Recognition of the ycf16 transporter by a helical minibinder

A tryptophan lay on a strand of the target, the probable ATP-dependent transporter ycf16 from Cyanidiaceae, within a site built largely of strands bearing both nonpolar and charged side chains. A 66-residue minibinder rested its first helix across this surface. All structures and binding effects described here were computed, and none was tested by experiment.

Target sequence: MRLIASQISHDYGNHCVLKGITVSVKQGEIVALLGVNGAGKTTLFNIIAGVTKVTQGEIWMGQQFLSHMHVDERAQLGLIYLPQQSSLFSSLTVAQNLSAHVLSLFDLQSLSQQVCSHLSGGERKRVELAKAVSQQAKFLLLDEPFAAVDPKSLKLLQNTIKRLKEWKIGVMITDHHAKETLQIVDRAYVLFEGHILAKGNSTQLWTNSLVKQTYLG

Starting binder sequence: QRRRILTFEEYSREETALLNHFVYEGRAVYYYNLGKERGSPELLRIAREYARLSKEAWARYLRLRQ

Computed backbone of the complex, before any changes:
């Protein structure tokens, strides 16, 4: 099954932010959305998630048309959006957010009695991923998952995200940590001024001269 | 199974054909279900047209992968 955003165009007032963008992710695939600040990455995620009403274009999850659905309806179908800010009930413990089975799958048992507001950034993101799996996610949109994550926890978080493929979850990631993101994705889209500048697998992007000049250096 | 590194344009044409196949398939199913629900021969005809376009997009995708 594929999640497809097809020919997405979007304006804020007189400013065209997205200009006919087509992106996709397959179940069991990890795809990055890269680009500079202001390139339209967060706008595209908000449109796919149903937070922002698209001006033009279509959102498909398999054979289901999502474009008219609200964020909660898309989540019920298995399209889960994990924003940069936590979606956890901060006053509850990890065990109050997750089953014992899910705690074991994600190696979270040692955190089970911790109140979610006391978790580190990396621990919180791992709990959020586990919660999304327990909600039977088919696709995850990860917005800045590596932000405010310490270097030690970053590797653990990368490995946790990679494991989502074992559960046939399609993952789309946007993050400013381009190197760390590219280490775990199957392919990427490079967004520039509302257009797709480049796309391909990690090898194709690492060797792409335009991407090197723009992002990778 | 792997091929030479594609140019941006080659990759884009291949991806476009692939994604058009799935979008047209989705539209075909959508209009089929709606046409059955409403008893509309016109909506069923629209569904068949998208099914045809989906098959054409798949054939194009296969040609571009060679």
């Amino acid at each position: 099954m594929r999640l497809i955003a097809s020919q997405i165009s979007h304006d804020y007032g007189n400013h065209c932010v997205l200009k006919g963008i087509t992106v996709s992710v397959k179940q069991g695939e990890i795809v990055a959305l890269l680009g500079v600040n202001g390139a339209g990455k967060t706008t595209l995620f908000n449109i796919i998630a149903g937070v922002t009403k698209v001006t033009q274009g279509e959102i498909w999850m398999g054979q289901q048309f999502l474009s008219h659905m609200h964020v909660d309806e898309r989540a019920q179908l298995g399209l889960i959006y994990l924003p940069q800010q936590s979606s956890l009930f901060s006053s509850l413990t990890v065990a109050q957010n997750l089953s014992a089975h899910v705690l074991s799958l994600f190696d979270l048992q040692s955190l089970s009695q911790q109140v979610c507001s006391h978790l580190s950034g990396g621990e919180r993101k791992r709990v959020e991923l586990a919660k999304a799996v327990s909600q039977q996610a088919k696709f995850l949109l990860l917005d800045e998952p590596f932000a405010a994550v310490d270097p030690k926890s970053l590797k653990l978080l990368q490995n946790t995200i990679k494991r989502l493929k074992e559960w046939k979850i399609g993952v789309m990631i946007t993050d400013h940590h381009a190197k760390e993101t590219l280490q775990i994705v199957d392919r990427a889209y490079v967004l520039f001024e509302g257009h797709i500048l480049a796309k391909g697998n990690s090898t194709q992007l690492w060797t792409n001269s335009l991407v090197k000049q723009t992002y990778l250096g | 199974q792997r091929r030479r590194i594609l140019t941006f344009e080659e990759y884009s044409r291949e991806e476009t054909a692939l994604l058009n196949h799935f979008v047209y398939e989705g539209r075909a199913v959508y209009y089929y279900n709606l046409g059955k629900e409403r008893g509309s021969p016109e909506l069923l005809r629209i569904a068949r047209e998208y099914a045809r376009l989906s098959k054409e997009a798949w054939a194009r995708y296969l040609r571009l992968r060679q």

Each variant was made from, and compared with, the best design so far, called the reference. Initially this was the starting binder.

In the S12P and F22Y variant, predicted recognition of the target was much poorer. In the binder's first helix, Ser12 had grazed target Lys199, while Phe22 had rested against target Arg2 and Ile4. The variant could not be docked reliably. Proline may have disrupted the helix, or the tyrosine hydroxyl may have fitted badly.

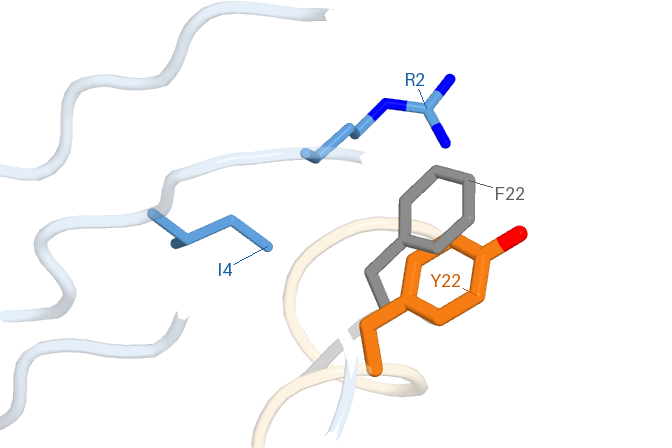
F22Y beside target Arg2 and Ile4, with the old side chain gray, the new one orange and target residues blue. Dashes in these pictures mark polar contacts in a single prediction; some don't hold up in repeat predictions, and the text doesn't count them.

After E25K and Y30K, the predicted affinity was far lower. These first-helix positions had only brushed the target, Glu25 at Gln63 and Tyr30 at Trp60. Such marginal contacts did not explain why the model lost its defined binding mode, though added positive charge might have been unwelcome.

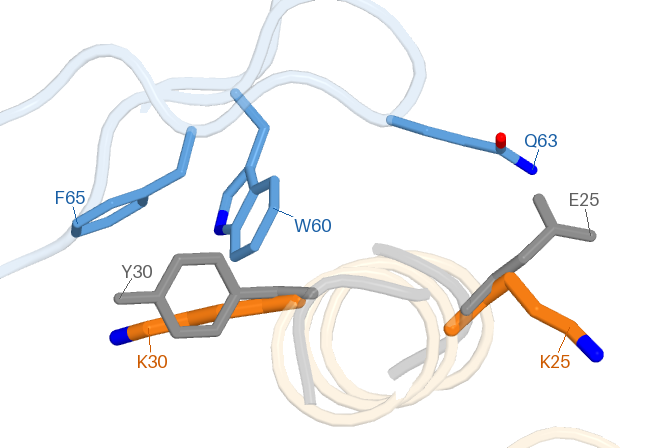
E25K and Y30K, overlaid on the reference pose, with target Trp60, Gln63 and Phe65.

For modeled binding, L19S with F22W was very harmful. Binder Leu19 had lain against target Ile4 and Ser24, one helical turn from Phe22. No dependable complex emerged. Serine removed nonpolar surface while tryptophan added bulk, and either could have spoiled the fit around Ile4.

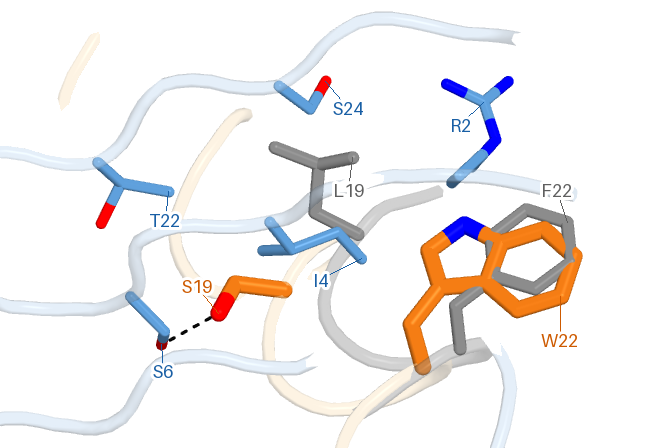
L19S and F22W with target Arg2, Ile4, Ser6, Thr22 and Ser24.

The I5N and R27Y variant was predicted to recognize the target much less well. Ile5, in the binder's opening loop, had skimmed target Gln204. Arg27, in the first helix, had formed a salt bridge with target Glu58 and lain against Trp60. The variant's placement was uncertain. Tyrosine could not supply that charge pairing, although the loop replacement may also have contributed.

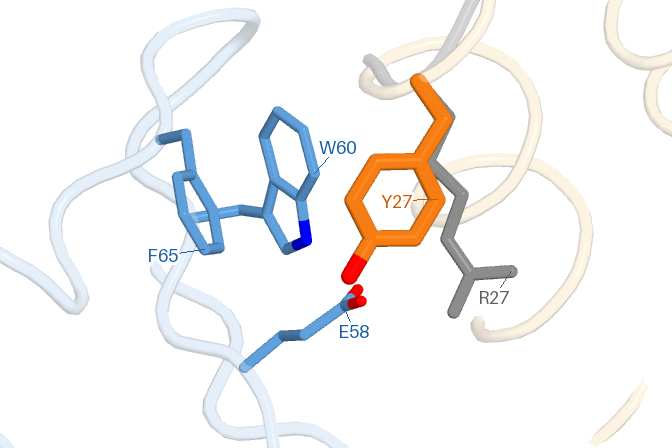
R27Y, overlaid on the reference pose, with target Glu58, Trp60 and Phe65.

After E15D alone, the computed affinity fell sharply. From the first helix, Glu15 had formed salt bridges with target Arg187 and Lys199, and had both hydrogen-bonded to and packed against Tyr189. Aspartate kept the charge but gave no convincing complex. Being one methylene shorter, it probably could not reach the same partners.

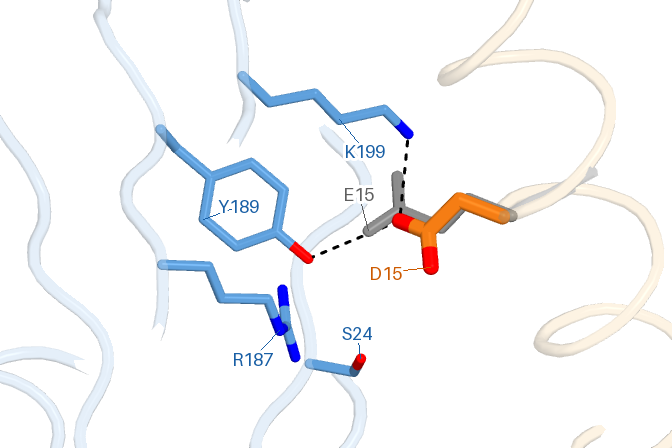
E15D with target Ser24, Arg187, Tyr189 and Lys199.

F8M was highly detrimental to predicted binding. Phe8, early in the binder's first helix, had covered target Leu197, Ala198 and Lys199. With methionine, the binder found no well-defined position. A flexible nonpolar chain was apparently a poor substitute for a flat, rigid ring along this strand.

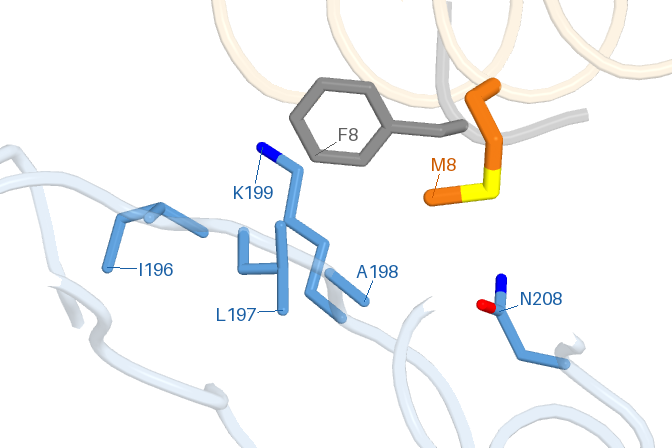
F8M with target Ile196, Leu197, Ala198, Lys199 and Asn208.

In the L43D variant, predicted recognition was better. Position 43 lay in the binder's second helix and made no persistent contact with the target as either leucine or aspartate. Contacts therefore did not explain the gain, which might have reflected an effect on the binder's own fold or charge. This variant became the reference.

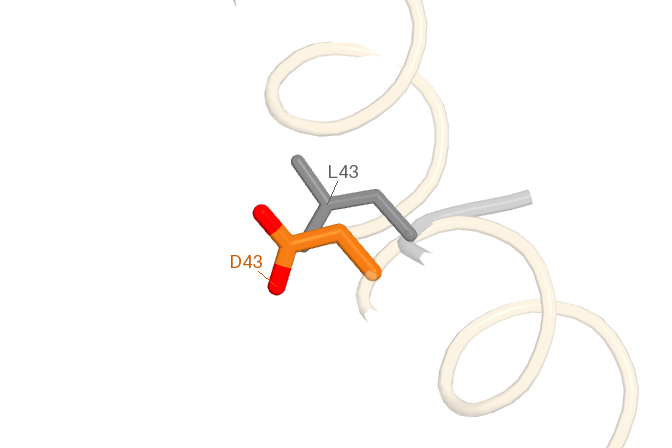
L43D, with no target residue near enough to be drawn.

After V29A, the expected affinity was about the same. Valine and alanine at this first-helix position both made only glancing contact with target Gln63, suggesting that the extra methyl groups contributed little. The reference kept Val29.

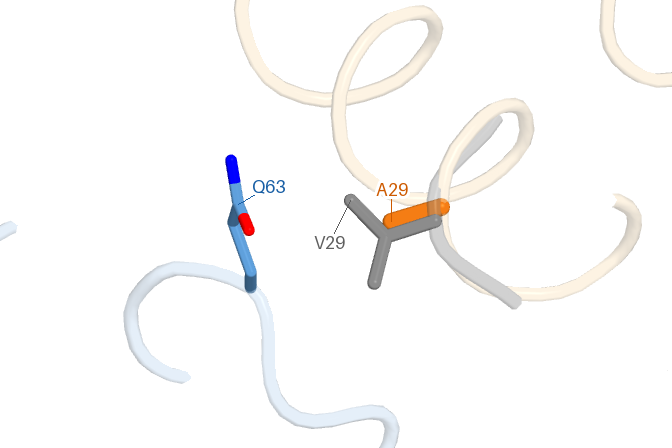
V29A with target Gln63.

For modeled binding, S12D with L53K was strongly beneficial. Where binder Ser12 had merely grazed target Lys199, aspartate packed against it and formed a salt bridge, joining Glu15 around the same positive charge. Position 53, in the second helix, had no lasting target contact before or after. The new ion pair was the likelier explanation, but neither replacement was tried alone. Both were carried into the new reference.

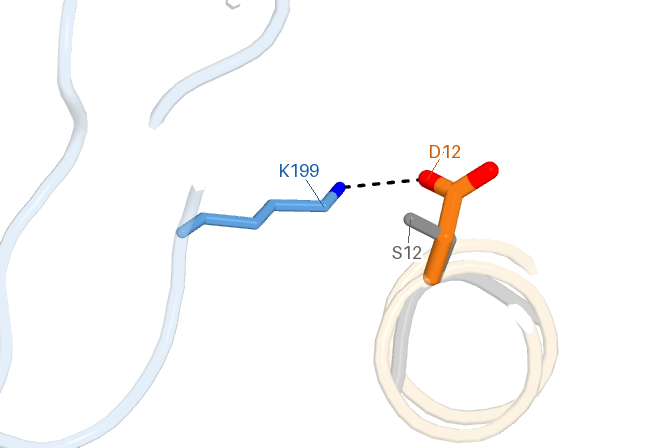
S12D with target Lys199.

In the L6F and L19A variant, computed recognition was far weaker. Leu6, in the binder's opening loop, had hydrogen-bonded through its backbone to target Gln204, and Leu19 had packed against Ile4 and Ser24. No reliable arrangement was found. Phenylalanine could in principle keep a backbone bond, so suspicion fell on the packing lost with alanine, though this pair could not settle the matter.

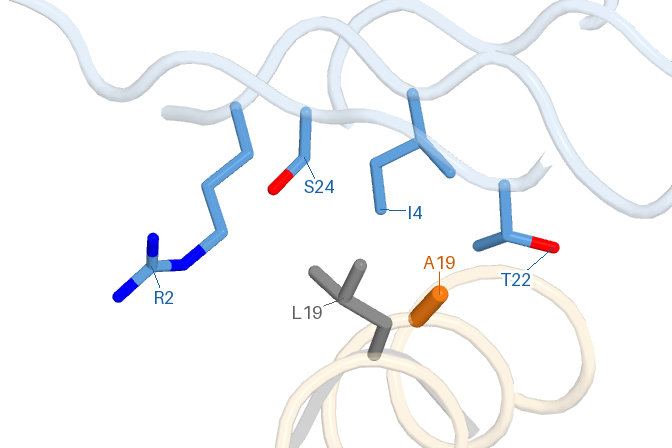
L19A with target Arg2, Ile4, Thr22 and Ser24.

After D12E and E25T, the predicted affinity was much lower. Binder Glu12 still lay against target Lys199 but no longer formed the salt bridge, while Thr25 brushed Gln63 as glutamate had. The longer acid may have placed its carboxylate poorly. However, both variants that replaced Glu25 fared badly, so a contribution from that position remained possible.

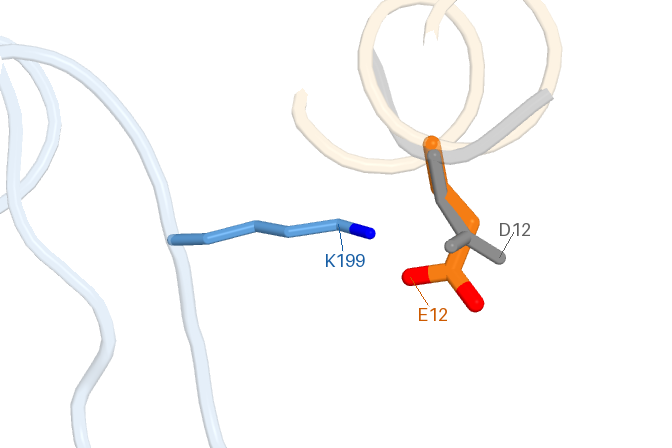
D12E with target Lys199.

I5V was essentially inconsequential for predicted binding. This binder loop residue had by then settled against target Gln204, and valine preserved the contact. A slightly smaller branched side chain seemed sufficient, but the reference retained Ile5.

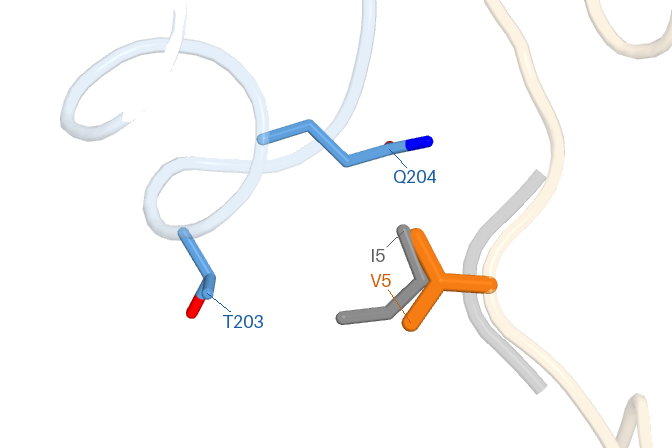
I5V with target Thr203 and Gln204.

With L19A alone, modeled recognition was much poorer. The binder lost its defined placement even with Leu6 intact, so shortening Leu19 was enough to cause the damage. Alanine, like serine earlier, was probably too small to fill the space against target Ile4 and Ser24.

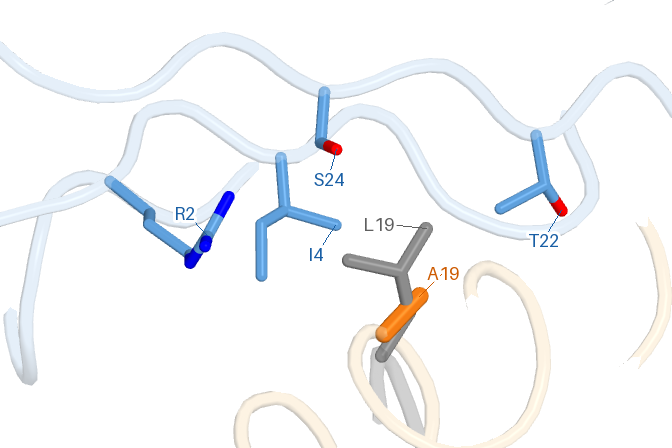
L19A with target Arg2, Ile4, Thr22 and Ser24.

After F8R and L18F, the expected affinity dropped steeply. In the reference's first helix, Phe8 had lain on target Ala198 and Lys199, while Leu18 had just reached Arg2. The resulting complex was ill defined. Arginine, like methionine, lacked the ring, and it also brought positive charge near Lys199, but an effect of the bulkier residue at 18 could not be excluded.

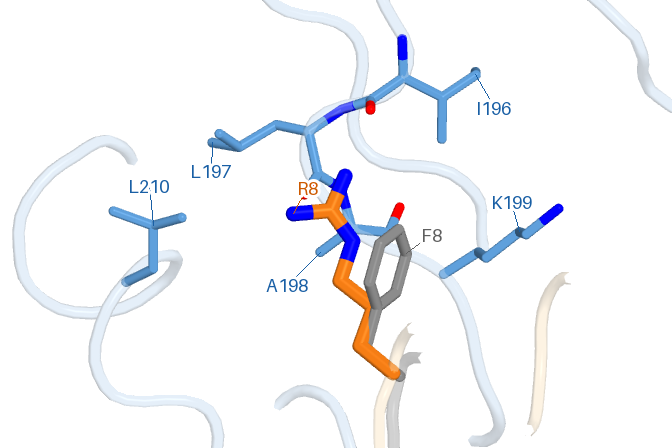
F8R, overlaid on the reference pose, with target Ile196, Leu197, Ala198, Lys199 and Leu210.

For predicted binding, E15Y was severely harmful. Tyrosine removed the binder carboxylate that had engaged target Arg187, Tyr189 and Lys199, and no credible docking remained. Taken with E15D, this suggested that the position needed both negative charge and the reach of glutamate.

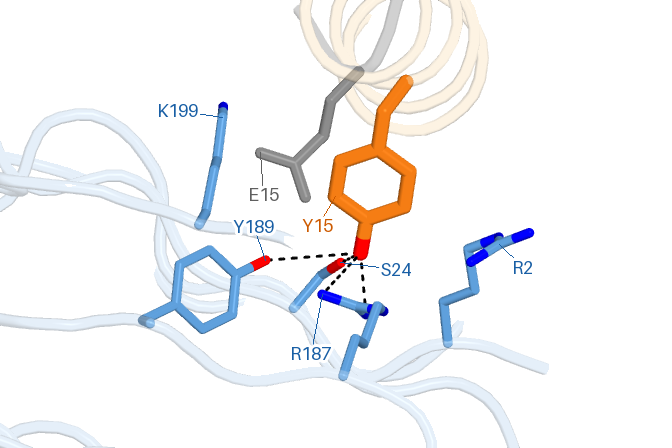
E15Y with target Arg2, Ser24, Arg187, Tyr189 and Lys199.

The best design overall combined S12D, L43D and L53K. It was predicted to bind far better than the starting binder, through a confidently modeled interface.

Final binder sequence: QRRRILTFEEYDREETALLNHFVYEGRAVYYYNLGKERGSPEDLRIAREYARKSKEAWARYLRLRQ

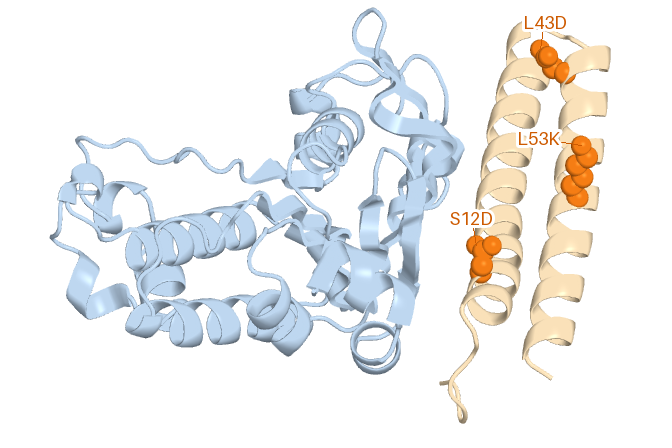
The final complex, with the target pale blue, the binder pale orange and side chains that differ from the start as orange spheres.

For this target, the predictions favored a helix presenting acids to the basic patch, flanked by well-fitted nonpolar groups. The clearest preferences were for binder Glu15 against target Arg187, Tyr189 and Lys199, an aromatic ring at 8 over Ala198 and Lys199, and leucine-sized bulk at 19 against Ile4 and Ser24. Asp12 beside Lys199, Phe22 on Arg2 and Ile4, and Arg27 at Glu58 and Trp60 also appeared desirable, though that evidence came from paired replacements.

The modeled interface was completed by binder Tyr11 on target Lys199 and Gly200, Val23 on Trp60, Tyr30 on Phe65, and Ile5 and the Leu6 backbone at Gln204. Valine at 5 and alanine at 29 were tolerated, and the best design carried charged residues at 43 and 53, away from the target. The predictions argued against shortening or neutralizing Glu15, giving up the ring at 8 or shrinking Leu19 and, less conclusively, against proline or glutamate at 12 and replacement of Glu25.